Researcher: The starting design is an 86-residue minibinder against a bacterial phosphoesterase.

Target: MKIGIISDTHGLLRPEAIAALEGCEHIVHAGDIGSAEIVEQLKSIAPLHIVRGNNDMGATWADTLPDHLRFKLNGWQVLLVHDIADVPALLEEPSSDPVRLVVTGHSHKPCIEWRGERLYLNPGSAGRRRFKLPVTLALLDVQPASLESQLVQLLD

Starting binder: MTEEEQYVEEYFRKNFDEVFGKLVKEYDTPEERRKGLLEFVKRQMSDGDPNYKLTPYELKEAKRFVKVGLRAAKKEHGDFYEKKFQ

Backbone model:
Amino acid sequence: MKIGIISDTHGLLRPEAIAALEGCEHIVHAGDIGSAEIVEQLKSIAPLHIVRGNNDMGATWADTLPDHLRFKLNGWQVLLVHDIADVPALLEEPSSDPVRLVVTGHSHKPCIEWRGERLYLNPGSAGRRRFKLPVTLALLDVQPASLESQLVQLLD
Amino acid sequence: MTEEEQYVEEYFRKNFDEVFGKLVKEYDTPEERRKGLLEFVKRQMSDGDPNYKLTPYELKEAKRFVKVGLRAAKKEHGDFYEKKFQ
Repeated sequence: MKIGIISDTHGLLRPEAIAALEGCEHIVHAGDIGSAEIVEQLKSIAPLHIVRGNNDMGATWADTLPDHLRFKLNGWQVLLVHDIADVPALLEEPSSDPVRLVVTGHSHKPCIEWRGERLYLNPGSAGRRRFKLPVTLALLDVQPASLESQLVQLLD
Repeated sequence: MTEEEQYVEEYFRKNFDEVFGKLVKEYDTPEERRKGLLEFVKRQMSDGDPNYKLTPYELKEAKRFVKVGLRAAKKEHGDFYEKKFQ
């Protein structure tokens, strides 16, 4: 199962990001979306799991979007939330199915890190470059018994 | 300090003369230099796109990054830059 993980678009969905997301069975957006048009563009590519970021607060088009989301991808329980600072409180919620993948954004700094049996993934920012930070998204290959991830540079 | 703020601090440290030296050279007052620094940060957050306007939240971020930059300048070049930007 091929999954696209994108975040912090801030009103810009790059052609390079669209090309990288082609063929994904699901798309995950970790917030700071920036426009309703981006939501519709991503939905046109694949089923979309999406949360608001800090920059989306107060925008009428974002009022129906959640602040966090739990869902499954090929048997793996996912927690999606914009800011990693919120993760500890969200993990304390009762669940019979432990979270195996945590997806966040906010920092614009890409990170892929295993902490025990749980993968923490920030795809970085796919939008406008800030302070020479890379412009990236992540691709996941999610199998019932394995999870492989990679960062994709959108600009050279 | 967040991971992004740490990266921004390192950016200012590595590019000190290009940013702060230029502002001191181009402007006569601390107020003008601080405004110039804010405009520099805003350009760094918009990938140099002159048509992109920062949102209210992004403007708050820009102001935080200005403070990060001034703190970095103070650590690297003490009283000289504090007097030039305060």

How does it sit?

Modeller: All structures and outcomes here are computed, not measured, so real binding may differ. The binder's Tyr7, Val8, Tyr11, Phe12, Val41, Gln44 and Phe65 gather around Phe131 on a target loop. Its Glu4, Glu58 and Glu61 form salt bridges with target Arg130, while Thr55 and Tyr57 meet target Asn55. This is our first reference, the running best on which each design is built.

Researcher: What do Val8 to Ala and Glu61 to Asp do?

Modeller: The design underperforms in silico. Ala8 still touches target Phe131, but the shorter Asp61 hardly reaches target Arg130. Either shortening could be responsible.

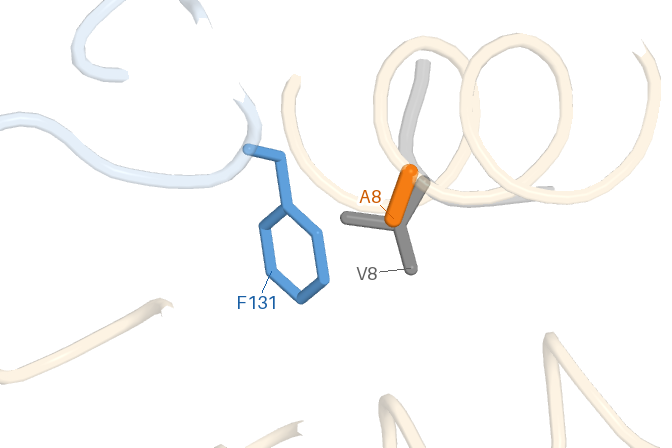
Val8 to Ala beside target Phe131, with the old side chain gray, the new one orange and target residues blue. Dashes in these pictures mark polar contacts in a single prediction; only those that persist from model to model count as bonds in the text.

Researcher: And Glu4 to Gln with Phe40 to His?

Modeller: Predicted affinity rises, making this the reference. Gln4 trades the salt bridge to target Arg130 for a hydrogen bond to the backbone of target His106. Position 40 has no stable target contact either way, though its contribution cannot be excluded.

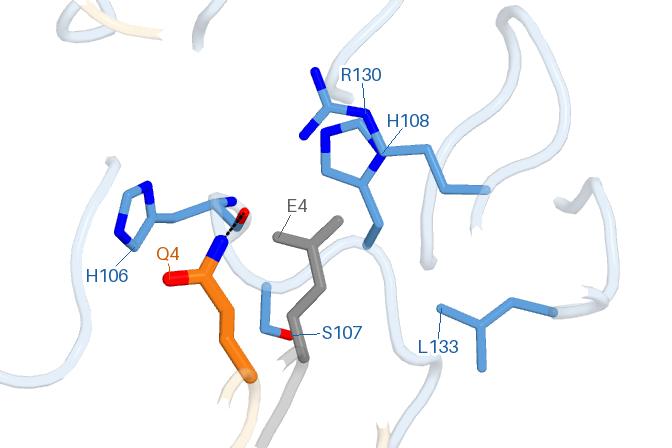
Glu4 to Gln near target His106, Ser107 and Arg130.

Researcher: What about Tyr52 to Trp?

Modeller: It is predicted to bind worse. Tyrosine lies against target His10 and Arg128, whereas tryptophan keeps only Arg128, suggesting the larger ring fits less well.

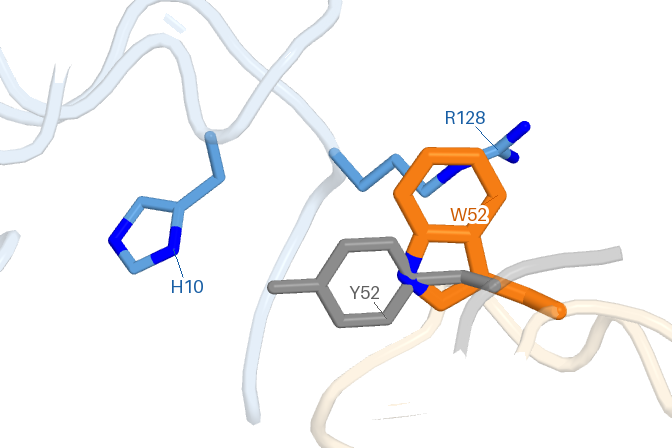
Tyr52 to Trp with target His10 and Arg128.

Researcher: Gln44 to Glu, together with Lys83 to Glu?

Modeller: This outperforms the reference in silico and replaces it. Glu44 hydrogen-bonds to the backbone of target Phe131 through its side chain, where Gln44 used its own backbone. Binder Glu18 gains a salt bridge to target Lys132, while Glu61 loses its bridge. Position 83 makes no lasting contact, but both mutations add negative charge, which may suit this basic loop.

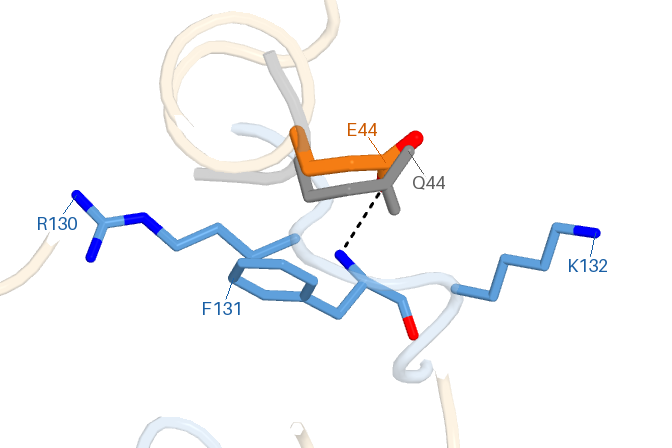
Gln44 to Glu beside target Arg130, Phe131 and Lys132.

Researcher: How do Asn15 to Asp and Tyr52 to Asp fare?

Modeller: Predicted affinity falls sharply. Asp15 and Asp52 form salt bridges with target Lys132 and Arg128 respectively, but the tyrosine's hydrogen bond and packing with target His10 disappear. The new charge pairs apparently cannot make up for what is lost.

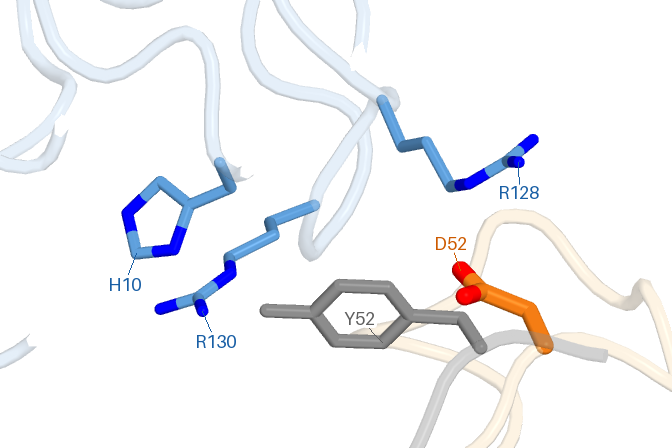
Tyr52 to Asp among target His10, Arg128 and Arg130.

Researcher: Asn15 to Ser with Phe65 to Trp?

Modeller: The pair is predicted to be harmful. Ser15 keeps the hydrogen bond to target Lys132 but no longer rests against it, and Trp65 still meets target Phe131. Lost packing or added bulk might explain it.

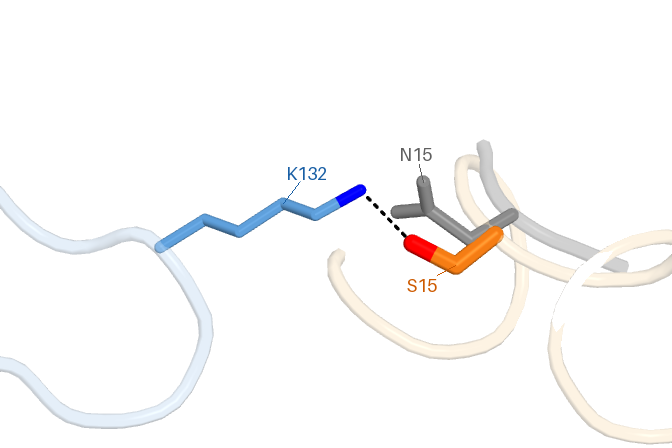
Asn15 to Ser beside target Lys132.

Researcher: And Asn15 to Met with Asp47 to Glu?

Modeller: This design is predicted to bind far worse. Target Lys132 loses both position 15 and its bridge to binder Glu18. Glu47 pairs with target Arg14 and bonds to the Arg129 backbone, but gives up aspartate's packing against target Arg128 and Arg129.

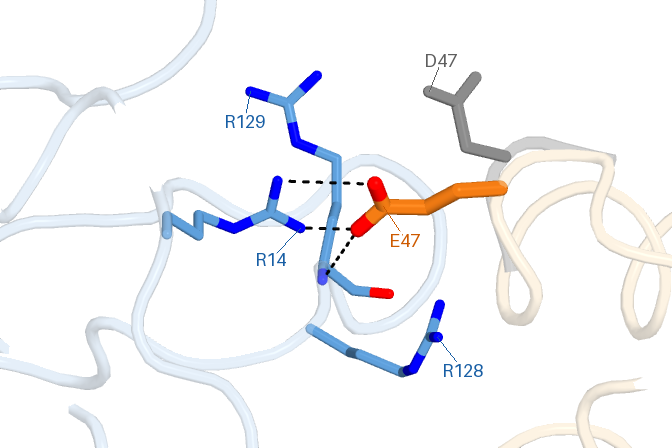
Asp47 to Glu near target Arg14, Arg128 and Arg129, with the old binder overlaid on the new pose.

Researcher: What happens with Tyr57 to Asn and Glu58 to Gln?

Modeller: The design underperforms badly in silico. Asn57 bonds to the backbone of target Asn54, but the ring that covered target Asn54, Asn55 and His106 is gone. Neutral Gln58 retains the hydrogen bond to target His10 but loses the bridge to target Arg130. Both losses may matter.

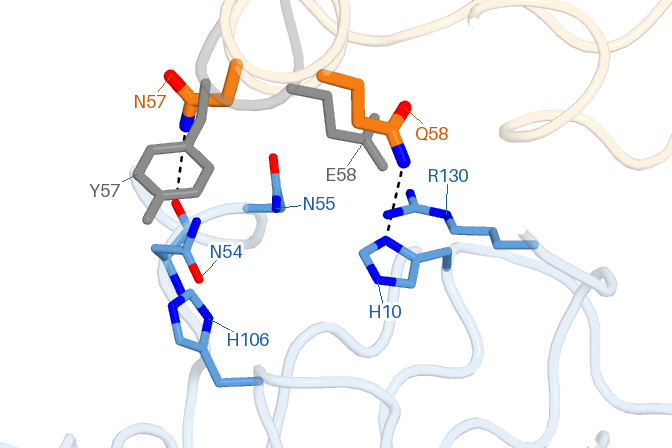
Tyr57 to Asn and Glu58 to Gln with target His10, Asn54, Asn55, His106 and Arg130.

Researcher: Tyr11 to Met alone?

Modeller: Predicted affinity falls steeply. Methionine still touches target Phe131 and Lys132, but binder Gln4 and Tyr7 lose contacts with target Ser107, and Asn15 loses its hydrogen bond. The rigid ring may help seat the whole first helix.

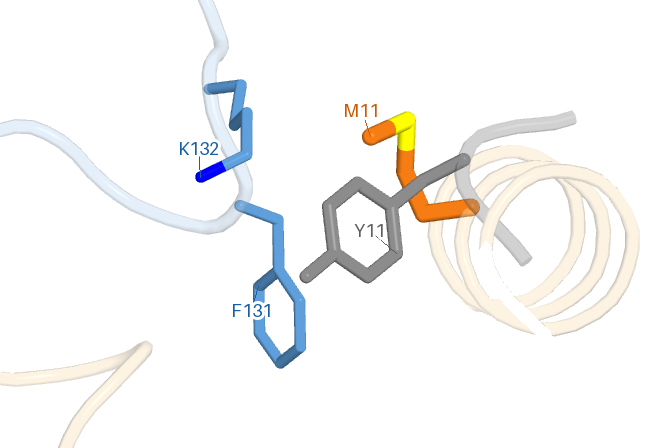
Tyr11 to Met against target Phe131 and Lys132.

Researcher: Asp47 to Gln plus Glu61 to Tyr?

Modeller: Together they are predicted to be very harmful. Gln47 adds hydrogen bonds to target Arg14 and the Arg129 backbone, and Tyr61 adds one to target His106. Meanwhile binder Tyr57 leaves His106, and Tyr7 loses target Ser107 and Phe131. The contacts alone do not explain so large a drop.

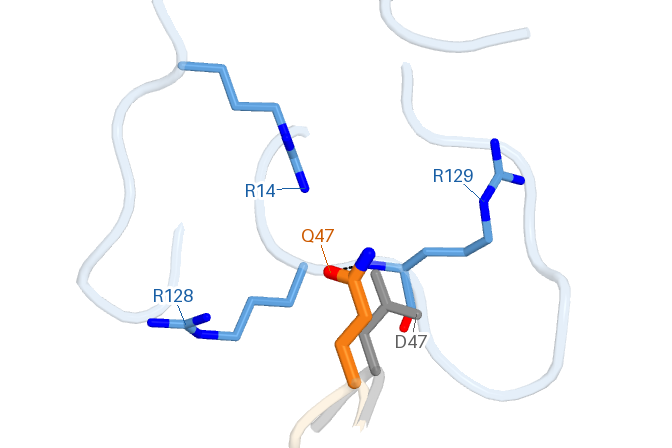
Asp47 to Gln near target Arg14, Arg128 and Arg129.

Researcher: How about Asp49 to Trp and Thr55 to Asn?

Modeller: Binding is predicted to be much worse. Trp49 gives up the salt bridge to target Arg128 and finds no stable partner. The binder's new Asn55 still hydrogen-bonds to the target's Asn55, but lacks threonine's packing there.

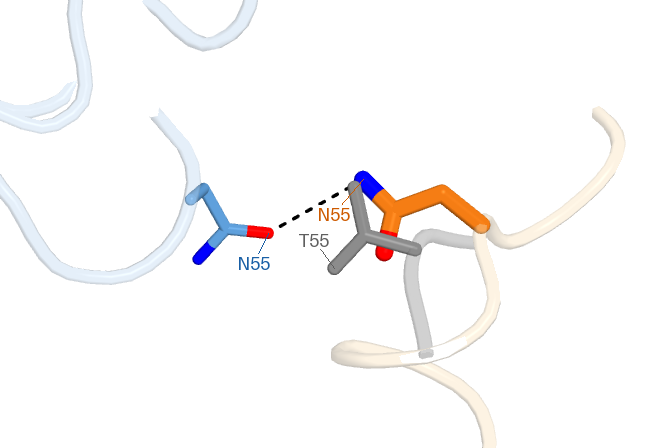
Binder Thr55 to Asn beside target Asn55.

Researcher: What does Tyr7 to Val do?

Modeller: It is predicted to bind better and becomes the reference. Valine stays against target Lys109 and Leu133 while dropping contacts with target Ser107 and Phe131. A compact hydrophobic group may fit more easily, but no new contact explains the gain.

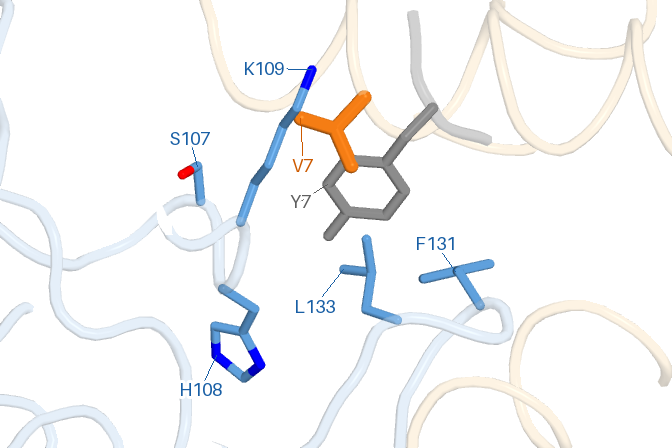
Tyr7 to Val among target Ser107, Lys109, Phe131 and Leu133.

Researcher: And Glu58 to Leu?

Modeller: Predicted affinity falls. Leucine still leans on target Asn55, but cannot hydrogen-bond to target His10 or pair with Arg130. As with the glutamine design, this suggests the carboxylate is useful.

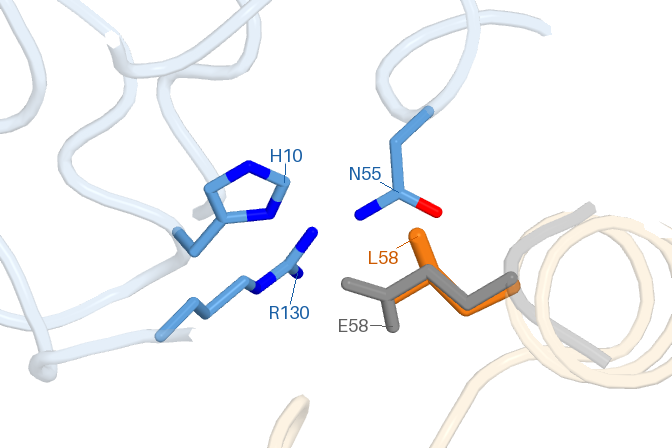
Glu58 to Leu with target His10, Asn55 and Arg130.

Researcher: Met45 to Asp combined with Tyr52 to Trp?

Modeller: That design underperforms by a wide margin in silico. Asp45 gains a salt bridge to target Arg130, sacrificing a backbone hydrogen bond to it and packing against both Arg130 and Phe131. Trp52 still touches target Arg128, but was unfavorable alone earlier, so Asp45 may not bear all the blame.

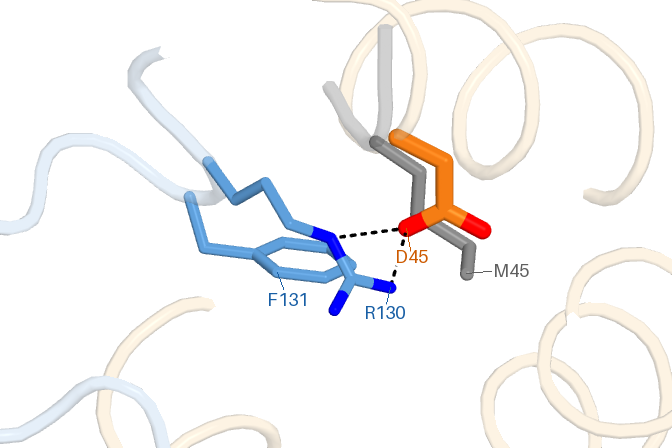
Met45 to Asp beside target Arg130 and Phe131.

Researcher: What about Glu44 to Trp?

Modeller: This mutation is predicted to be strongly harmful. Tryptophan lies against target Phe131 and Lys132 but loses the hydrogen bond to the Phe131 backbone. Glutamine and glutamate each bonded to that backbone, so bulk seems a poor substitute.

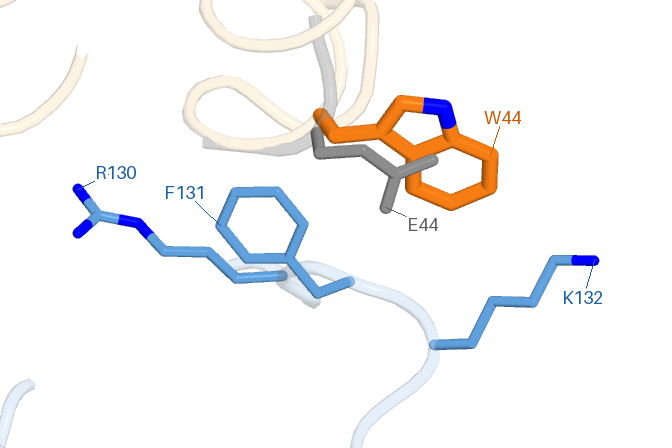
Glu44 to Trp near target Arg130, Phe131 and Lys132.

Researcher: Which design is best overall?

Modeller: The one carrying Glu4 to Gln, Tyr7 to Val, Phe40 to His, Gln44 to Glu and Lys83 to Glu. It is predicted to bind far better than the start, with a confidently modelled interface.

Its sequence: MTEQEQVVEEYFRKNFDEVFGKLVKEYDTPEERRKGLLEHVKREMSDGDPNYKLTPYELKEAKRFVKVGLRAAKKEHGDFYEEKFQ

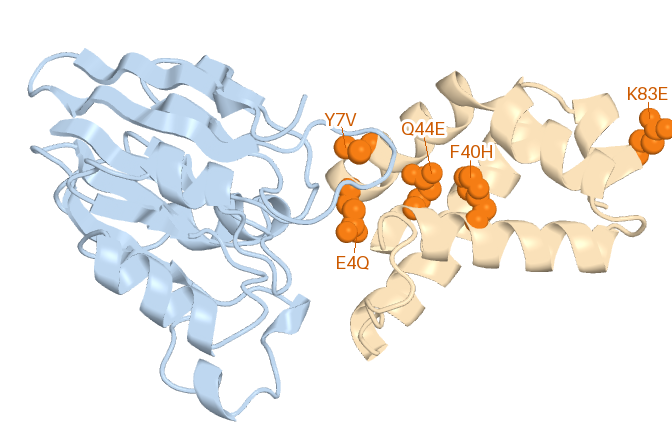
The final complex, with the target pale blue, the binder pale orange and side chains that differ from the start as orange spheres.

Researcher: So what does this target want from a binder?

Modeller: The predictions favor surrounding target Phe131 with the binder's hydrophobic Val8, Tyr11, Met45 and Phe65. Single mutations support an aromatic ring at binder position 11, compact valine at 7, tyrosine over tryptophan at 52, and glutamates at 44, for the Phe131 backbone, and 58, for target His10 and Arg130.

Paired mutations suggest, less certainly, keeping the binder's neutral Gln4, Asn15 by target Lys132, Asp47 and Asp49 by the target's arginines, and Thr55 and Tyr57 at target Asn55. The predictions disfavor tryptophan at the interface positions tried, and trading existing packing for an extra salt bridge.